Student: One phenylalanine in a loop of this target seems to be the hub of the site, since several residues of the nanobody already lean on it. The target is a DUF2829 domain-containing protein from Ligilactobacillus. Each chain is numbered straight through from its first residue.
Target sequence: MIEMTIIEAIKAIKDGQAITRKDEIGFGYYIPTDGPGGVEMYEEDGNLLSIRWNPRKDDLIADDWVIVKKITPRKKRYFHN
Starting design: QVQLQESGGGLVQPGGSLRLSCAASGSTFVFNMMGWYRQAPGKQRELVAAIRKNGSPIYADSVKGRFTISRDNAKNTVYLQMNSLKPEDTAVYYCTAVNIDLGKRYWGQGTQVTVSS

This is the structural model for those sequences.
């Protein structure tokens, strides 16, 4: 895997891909969007963790970001089921 | 081989607190990530929180500000402090850990957390 800064990863990402920290593989995945929330977070099983990632300083300055295949989001549970 | 053992679950009133622990045995390495999933009856399991070996955490929006994850690498143990508990937090909580070099993910057997109104 090619490790890069977050800026490099966001610029290089393509449709169907996500970014994550190398050590976070298996847990959290980030999909930059042009939507009102910005960056969405997903977990390994495809469930939405956050509609708006609030990055920490250590995330923003990290150089171990990698581009991975997009996780397939699971169908969200409806409240009335 | 590697086993994850959860403890600290139980019955608590809304607004109460619980602290979950998960100790790994049979491992000579520090896991890249450790974390907690939960599964309520009739729902898909969901990631609650996870923590890198350097202590940097991630949280689901549903628990931010109420739950705190931490780890003790010397003990191969991860903790989840759960404050301001709600009935919606009722679930079986599963510990999980990943070793990237081995390509292995491990799971505990789960501990029940029940928040009754």
What surrounds that phenylalanine, F27?

Tutor: Charge, mostly. The target's D23, E24, D58 and D59 are acidic, while its R21, R56 and R74 are basic. In the starting model, the binder's M33, L47, A50, T96, V98 and R105 all touch F27. R52 forms salt bridges with E24 and D59, and R45 forms one with D45. Keep in mind that every structure and every ranking here is a computer prediction, not a measurement, and may be wrong.

Student: Start in CDR1, where M33 packs against D23, E24 and F27. Is the M33V mutant worth synthesizing if my goal is tighter predicted binding?

Tutor: No, it is predicted to bind worse, so the starting design stays the baseline. The model finds no reliable placement for V33, so there are no new contacts to compare. One possible reason is that valine is branched and stiffer than methionine, and so adapts less easily to the same spot.

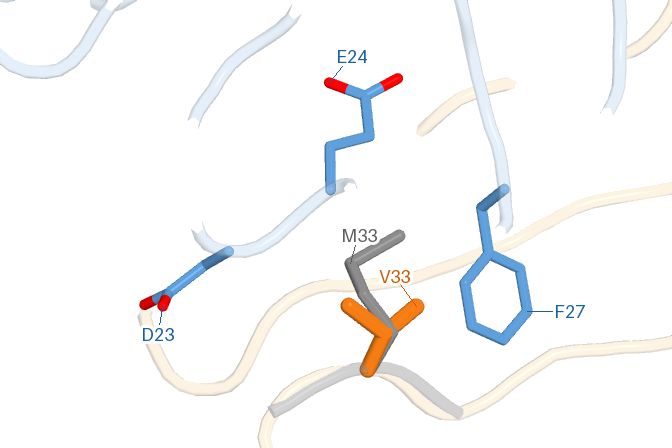
M33V near the target's D23, E24 and F27 (blue), with the old side chain in gray and the new one in orange, laid onto the earlier pose. Each close-up shows one of several predicted models, with close polar atoms joined by dashes; only those that persist from model to model count as bonds in the text.

Student: Relative to the baseline, is M33N + A50L + P57D predicted to be a tighter or a looser binder? A50 is in CDR2 against F27, and P57, also in CDR2, packs on the target's R56.

Tutor: Much looser, by prediction; the baseline is unchanged. None of the three new residues gets a trustworthy position. Polar asparagine may suit F27 poorly, but the edits came together, so none can be singled out.

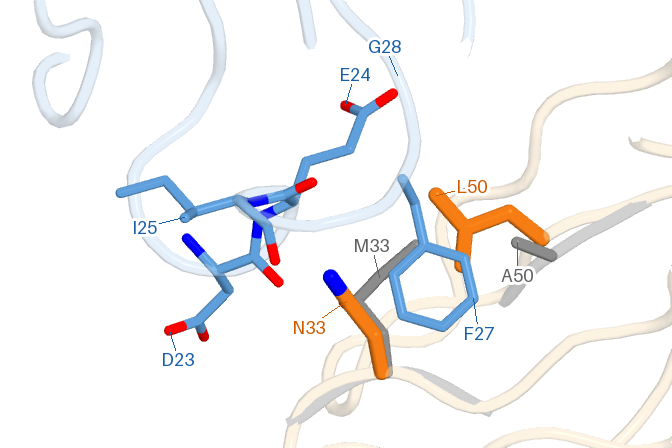
M33N and A50L beside the target's D23, E24, I25, F27 and G28, laid onto the earlier pose.

Student: If M33V + R52D + P57K went into the binder, would the complex be more or less stable? R52 is the CDR2 arginine that bridges to E24 and D59 but also sits close to R21.

Tutor: Much less stable, according to the model, and the baseline stays. Again the pose is unreliable. R52D swaps a positive charge for a negative one beside acidic residues, which probably hurts, though M33V already ranked worse alone and P57K is untested by itself.

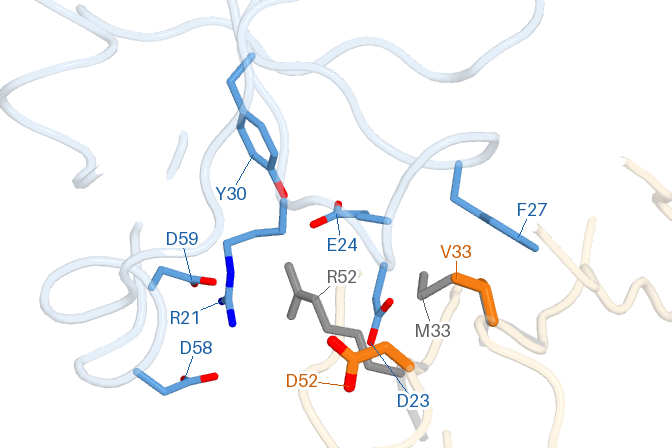
R52D and M33V near the target's R21, D23, E24, F27, Y30, D58 and D59, laid onto the earlier pose.

Student: Is the A50F mutant worth synthesizing, going by its predicted affinity?

Tutor: Yes, likely so: it is predicted to bind better, and F50 joins the baseline. A50 touched only F27, while F50 packs on E24, F27 and G28. A large aromatic side chain plausibly covers more of this greasy patch. Nearby, R52 now bridges to D23, although N32 loses its hydrogen bond to that residue.

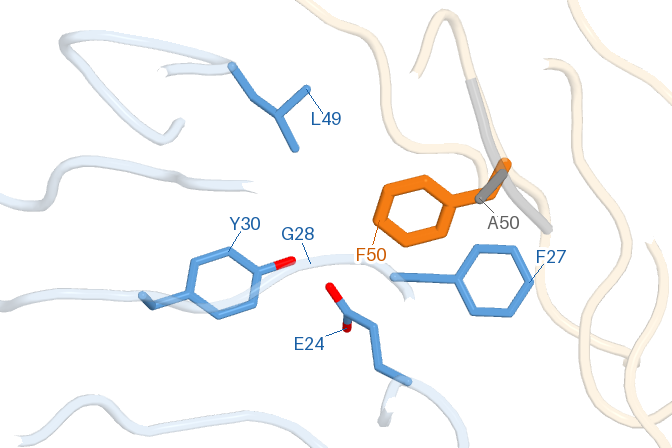
A50F among the target's E24, F27, G28, Y30 and L49.

Student: T96, in CDR3, packs on F27. Is the T96N mutant predicted to be tighter or looser than the baseline?

Tutor: Much looser, by prediction, so T96 is kept. The model cannot settle on a pose for N96. Asparagine is more polar than threonine and lacks its methyl group, which may make it a poorer neighbor for F27.

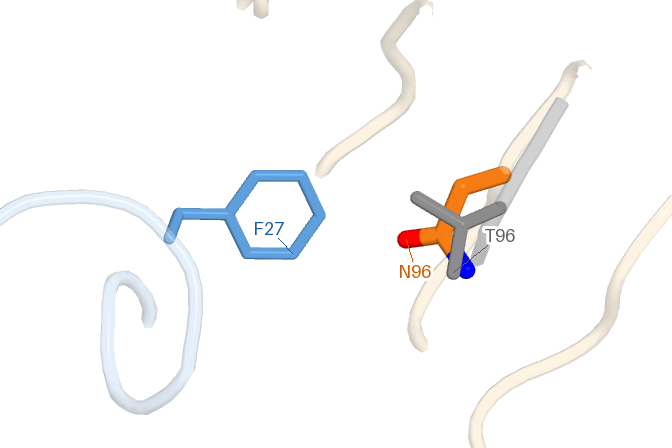
T96N next to the target's F27.

Student: Back to CDR1. With M33A in the binder, would the complex be more or less stable?

Tutor: More stable, the model predicts, and A33 enters the baseline. M33 packed on D23, E24 and F27; A33 keeps only F27. Yet N32 regains its hydrogen bond to D23 and packs there too, and Y37 again bonds to E43. Perhaps a small, unbranched residue lets its neighbors settle better.

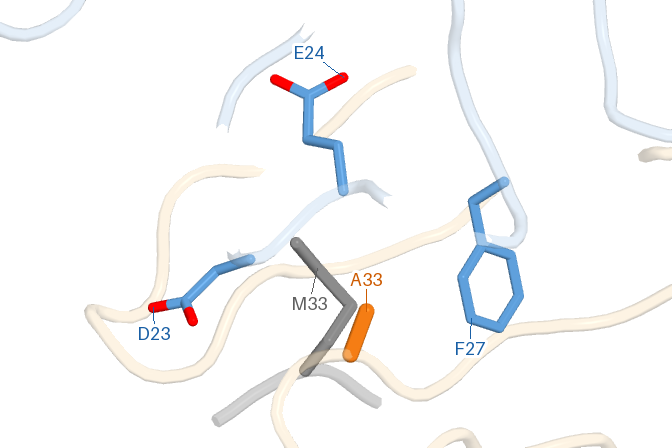
M33A with the target's D23, E24 and F27.

Student: Is F50V + P57Y + I100G worth making, judging by predicted affinity? I100 is a CDR3 residue that packs on I25.

Tutor: No, it is predicted to bind worse, and the baseline holds. V50 touches only F27, giving up E24 and G28. Y57 finds no lasting contact, and G100 trades its packing on I25 for a backbone hydrogen bond to S50. Lost nonpolar surface may be to blame, but the whole pose differs, so the cause can't be pinned to one edit.

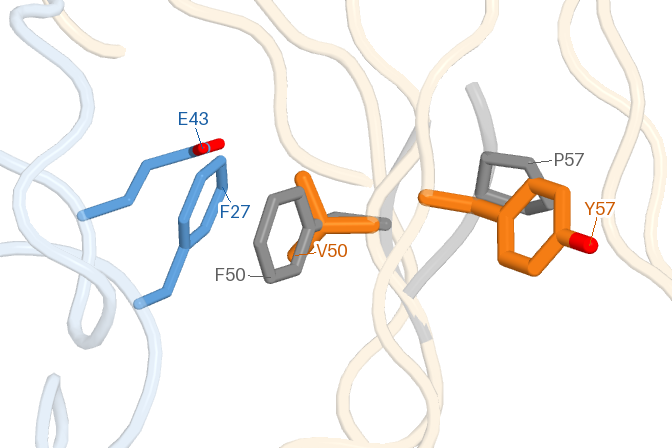
F50V and P57Y near the target's F27 and E43, with the old binder laid onto the new pose.

Student: Next is S56W + V98F + G103E. S56 in CDR2 hydrogen-bonds to the target's D58, V98 in CDR3 packs on F27, and G103 has no steady contact. Is the prediction tighter or looser?

Tutor: Tighter, by prediction, so all three edits join the baseline. W56 packs on the target's R56 in place of the bond to D58, and F98 reaches I25 and G26 as well as F27. E103 still touches nothing steadily. Added aromatic surface is a reasonable explanation, but this mutant alone can't divide the credit.

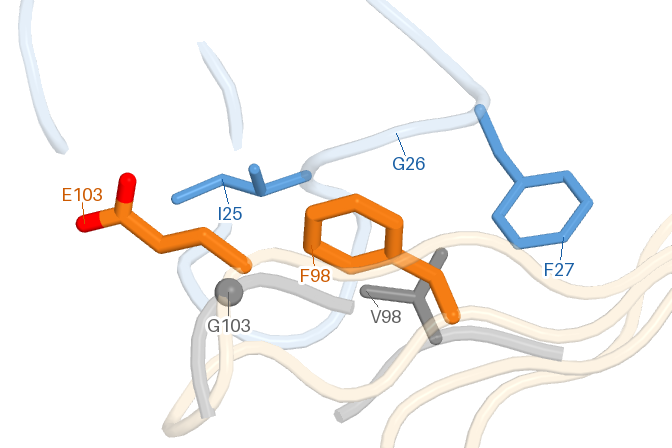
V98F and G103E near the target's I25, G26 and F27.

Student: Would P57V + Y59L + F98V make the complex more or less stable? P57 and Y59, both in CDR2, only graze the target, at R56 and L49.

Tutor: Much less stable, the prediction says; the baseline is kept. No dependable pose emerges. Returning position 98 to valine removes aromatic surface beside F27, which may matter, but the two CDR2 edits could share the blame.

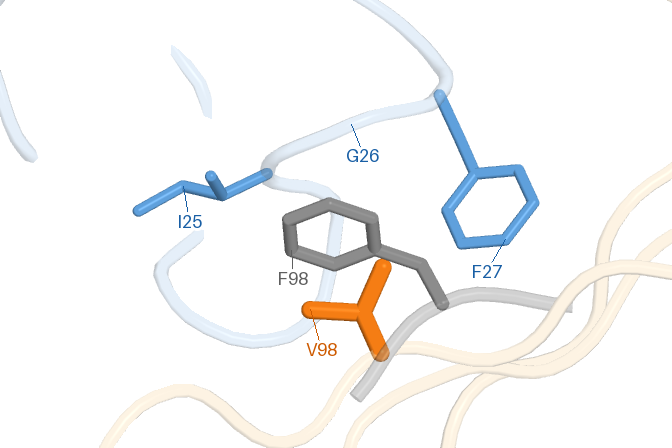
F98V beside the target's I25, G26 and F27.

Student: Is F50A, which restores the original alanine, worth synthesizing for a predicted gain in affinity?

Tutor: Probably not; predicted binding looks unchanged, and F50 remains. A50 keeps F27 but drops E24 and G28. Meanwhile I58 packs on E24 and M41, which may make up the difference. So the benefit of F50 seems to depend on what surrounds it.

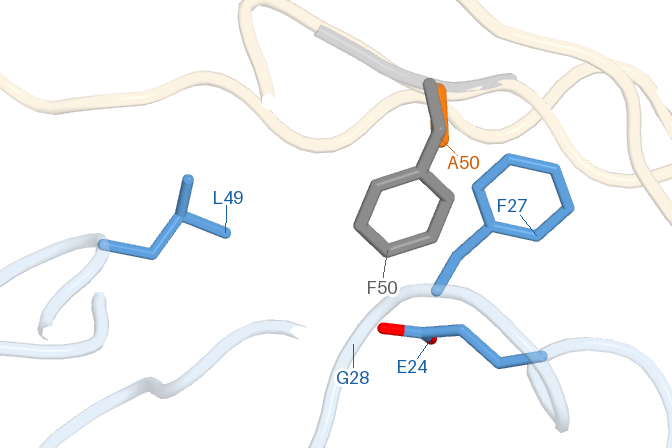
F50A with the target's E24, F27, G28 and L49.

Student: Try N32K + M34I + A97E. N32 packs on D23 and hydrogen-bonds to the backbone of D23 and I25, while M34 in CDR1 and A97 in CDR3 only brush F27. Is the prediction tighter or looser?

Tutor: Neither; predicted affinity matches the baseline, which stays. K32 loses every steady contact, while I34 and E97 still only brush F27. However, R52 now bridges to D23 and K53 packs on it, so other positive residues may cover for N32.

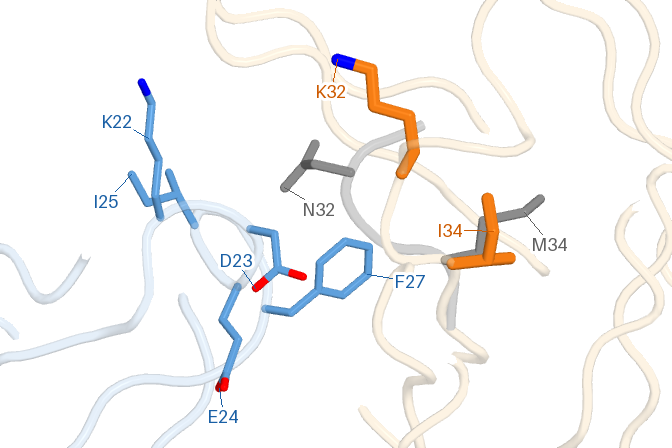
N32K and M34I near the target's K22, D23, E24, I25 and F27.

Student: G35 in CDR1 lies at the edge of F27. With G35T, is the complex more or less stable?

Tutor: Much less stable, by prediction, so G35 is kept. The model gives no believable pose. Glycine has no side chain, and there may simply be no room here for one.

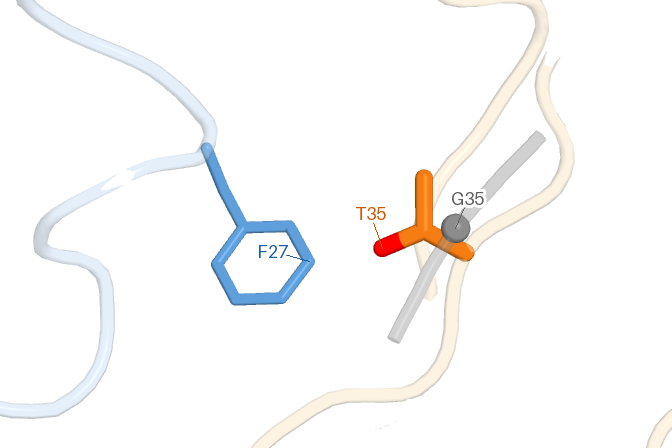
G35T beside the target's F27.

Student: Is A97N alone worth synthesizing, going by the predictions?

Tutor: Probably not; binding is predicted to stay about the same, and A97 remains. N97 grazes F27 just as alanine did. F98 loses its packing on F27, while R52 and K53 pick up contacts with D23. The position's slight role probably explains its tolerance.

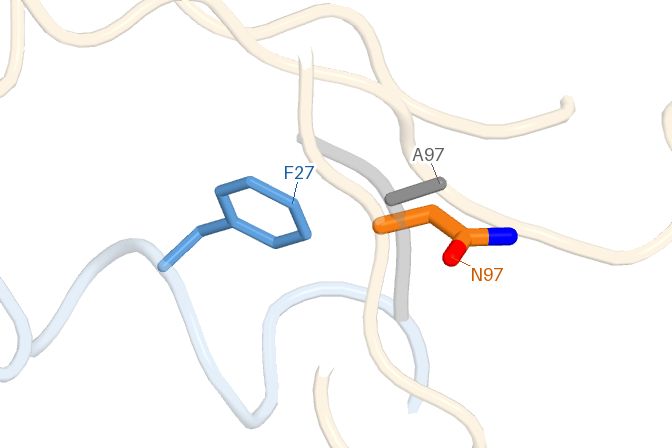
A97N near the target's F27.

Student: What about M34I + I100Y + R105V? I100 packs on K22 and I25, and R105 hydrogen-bonds to the backbone of G26. Is it predicted to be tighter or looser than the baseline?

Tutor: Much looser, the model expects, and the baseline stands. Y100 keeps K22 and I25 and adds M1, so contact at that position isn't what is missing. V105 has no steady contact, and valine cannot replace arginine's hydrogen bond. That loss is a plausible cause, though not an isolated one.

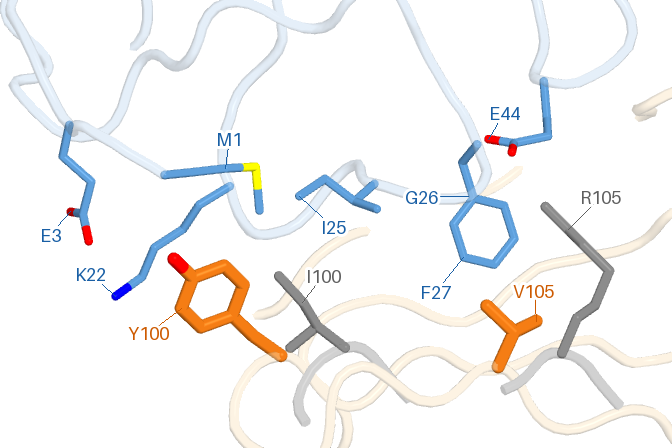
I100Y and R105V among the target's M1, E3, K22, I25, G26, F27 and E44.

Student: E43 and E44 are close to position 35. Would G35K make the complex more or less stable?

Tutor: Much less stable, by prediction; G35 stays. No convincing pose appears. Whatever lysine's charge might offer those glutamates, its bulk probably costs more.

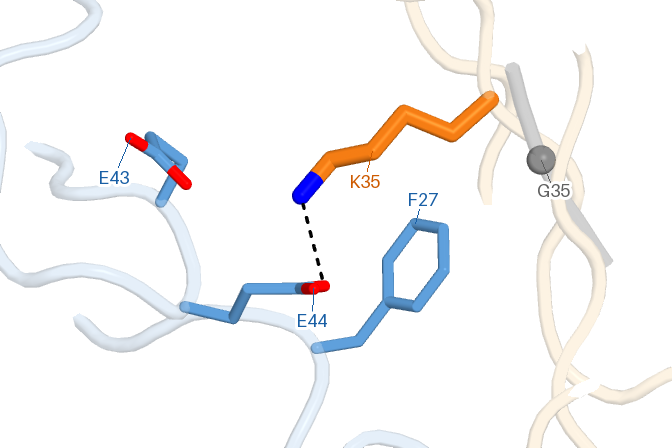
G35K near the target's F27, E43 and E44.

Student: And a greasy side chain there: is G35L worth synthesizing, judging by predicted affinity?

Tutor: No, it is predicted to bind much worse, and the baseline is unchanged. The pose is unreliable once more. Threonine, lysine and leucine differ in chemistry but all add a side chain, so size looks like the likelier problem.

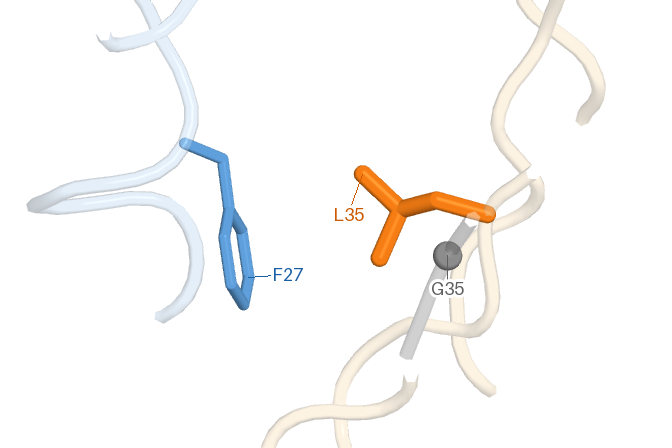
G35L beside the target's F27.

Student: W56S undoes one of the three edits that arrived together. Is the prediction tighter or looser?

Tutor: Looser, by prediction, so W56 stays. S56 recovers its hydrogen bond to D58 but gives up the packing on the target's R56. Because this edit stands alone, it supports W56 as useful in this baseline. An aromatic ring against a positively charged arginine is often favorable.

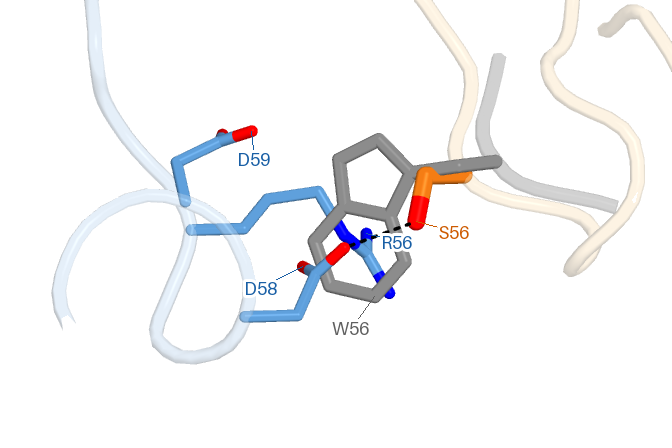
W56S near the target's R56, D58 and D59.

Student: With A33I + G35L + I58N, is the complex more or less stable? I58 in CDR2 lightly touches E24, Y30, M41 and L49.

Tutor: Much less stable, the model predicts, and the baseline holds. I33 packs on E24 instead of F27, L35 packs on F27, and N58 packs on M41 and hydrogen-bonds to the target's W53. The binder also shifts. G35L was just as damaging alone, so it may account for much of this; the other two can't be judged.

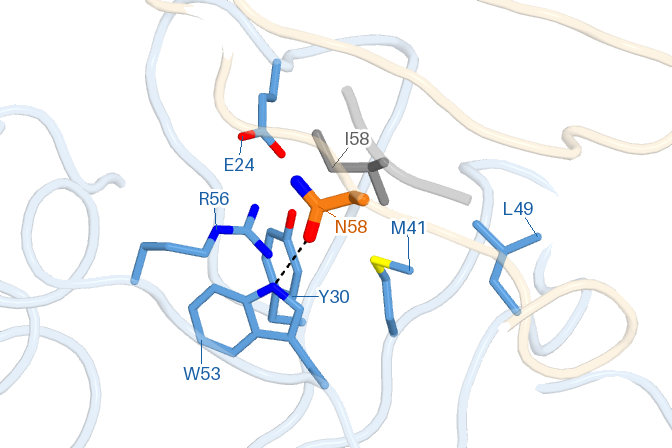
I58N near the target's E24, Y30, M41, L49, W53 and R56.

Student: R52 now packs on D23 and E24 and bridges to D58, still close to R21. Is R52T worth synthesizing if I want a better predicted binder?

Tutor: Yes, likely: binding is predicted to improve, and T52 enters the baseline. T52 packs only on D23 and forms no salt bridge, but the neighboring K53 now packs on D23 and bridges to it. Removing a positive charge near R21 probably helps as well.

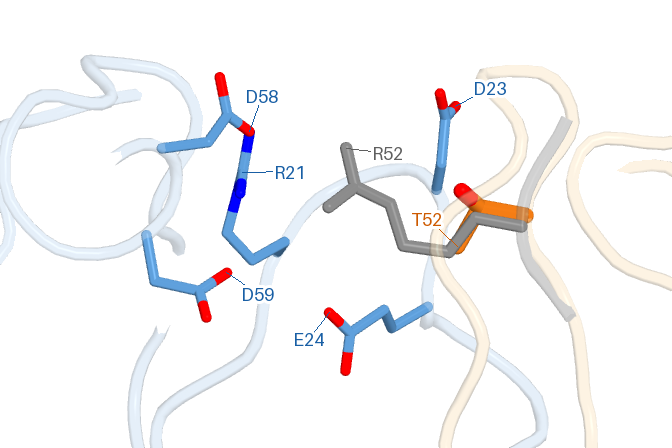
R52T among the target's R21, D23, E24, D58 and D59.

Student: So which design comes out best overall?

Tutor: This one, carrying M33A, A50F, R52T, S56W, V98F and G103E. It is predicted to bind far better than the starting design.
Final design: QVQLQESGGGLVQPGGSLRLSCAASGSTFVFNAMGWYRQAPGKQRELVAFITKNGWPIYADSVKGRFTISRDNAKNTVYLQMNSLKPEDTAVYYCTAFNIDLEKRYWGQGTQVTVSS

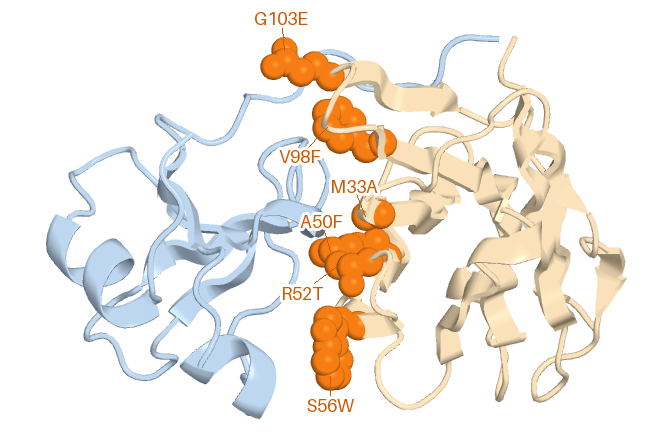
The whole final complex, with the target in pale blue, the binder in pale orange and the side chains that differ from the start as orange spheres.

Student: What does this target want from a binder, then?

Tutor: The predictions favor a snug, mostly nonpolar surface around F27, framed by polar and charged contacts. At 33, small alanine does best; valine ranks worse, and asparagine and isoleucine appear only in failing combinations. Keep glycine at 35, since every side chain tried there is heavily penalized. Keep threonine at 96 rather than asparagine.

Aromatic residues look useful at 50, 56 and 98, with unequal support. W56 is backed by its own reversal. F50 helps when introduced, but alanine later does equally well. F98 has only been judged alongside other edits.

Near D23, the favored arrangement is threonine at 52 with K53 making the salt bridge. Avoid a negative charge at 52, a cautious inference because R52D never stood alone. R105, with its hydrogen bond to the backbone of G26, and I100, against K22 and I25, seem worth keeping, though neither was tested singly. The framework adds R45 bridging to D45, L47 on F27 and D61 bonding to S50, none of which was varied.

Position 97 tolerates change, and 103 has no steady contact, so neither looks like a promising place to seek affinity. Replacing P57 never accompanied a predicted improvement, but it was never changed alone, so that question stays open.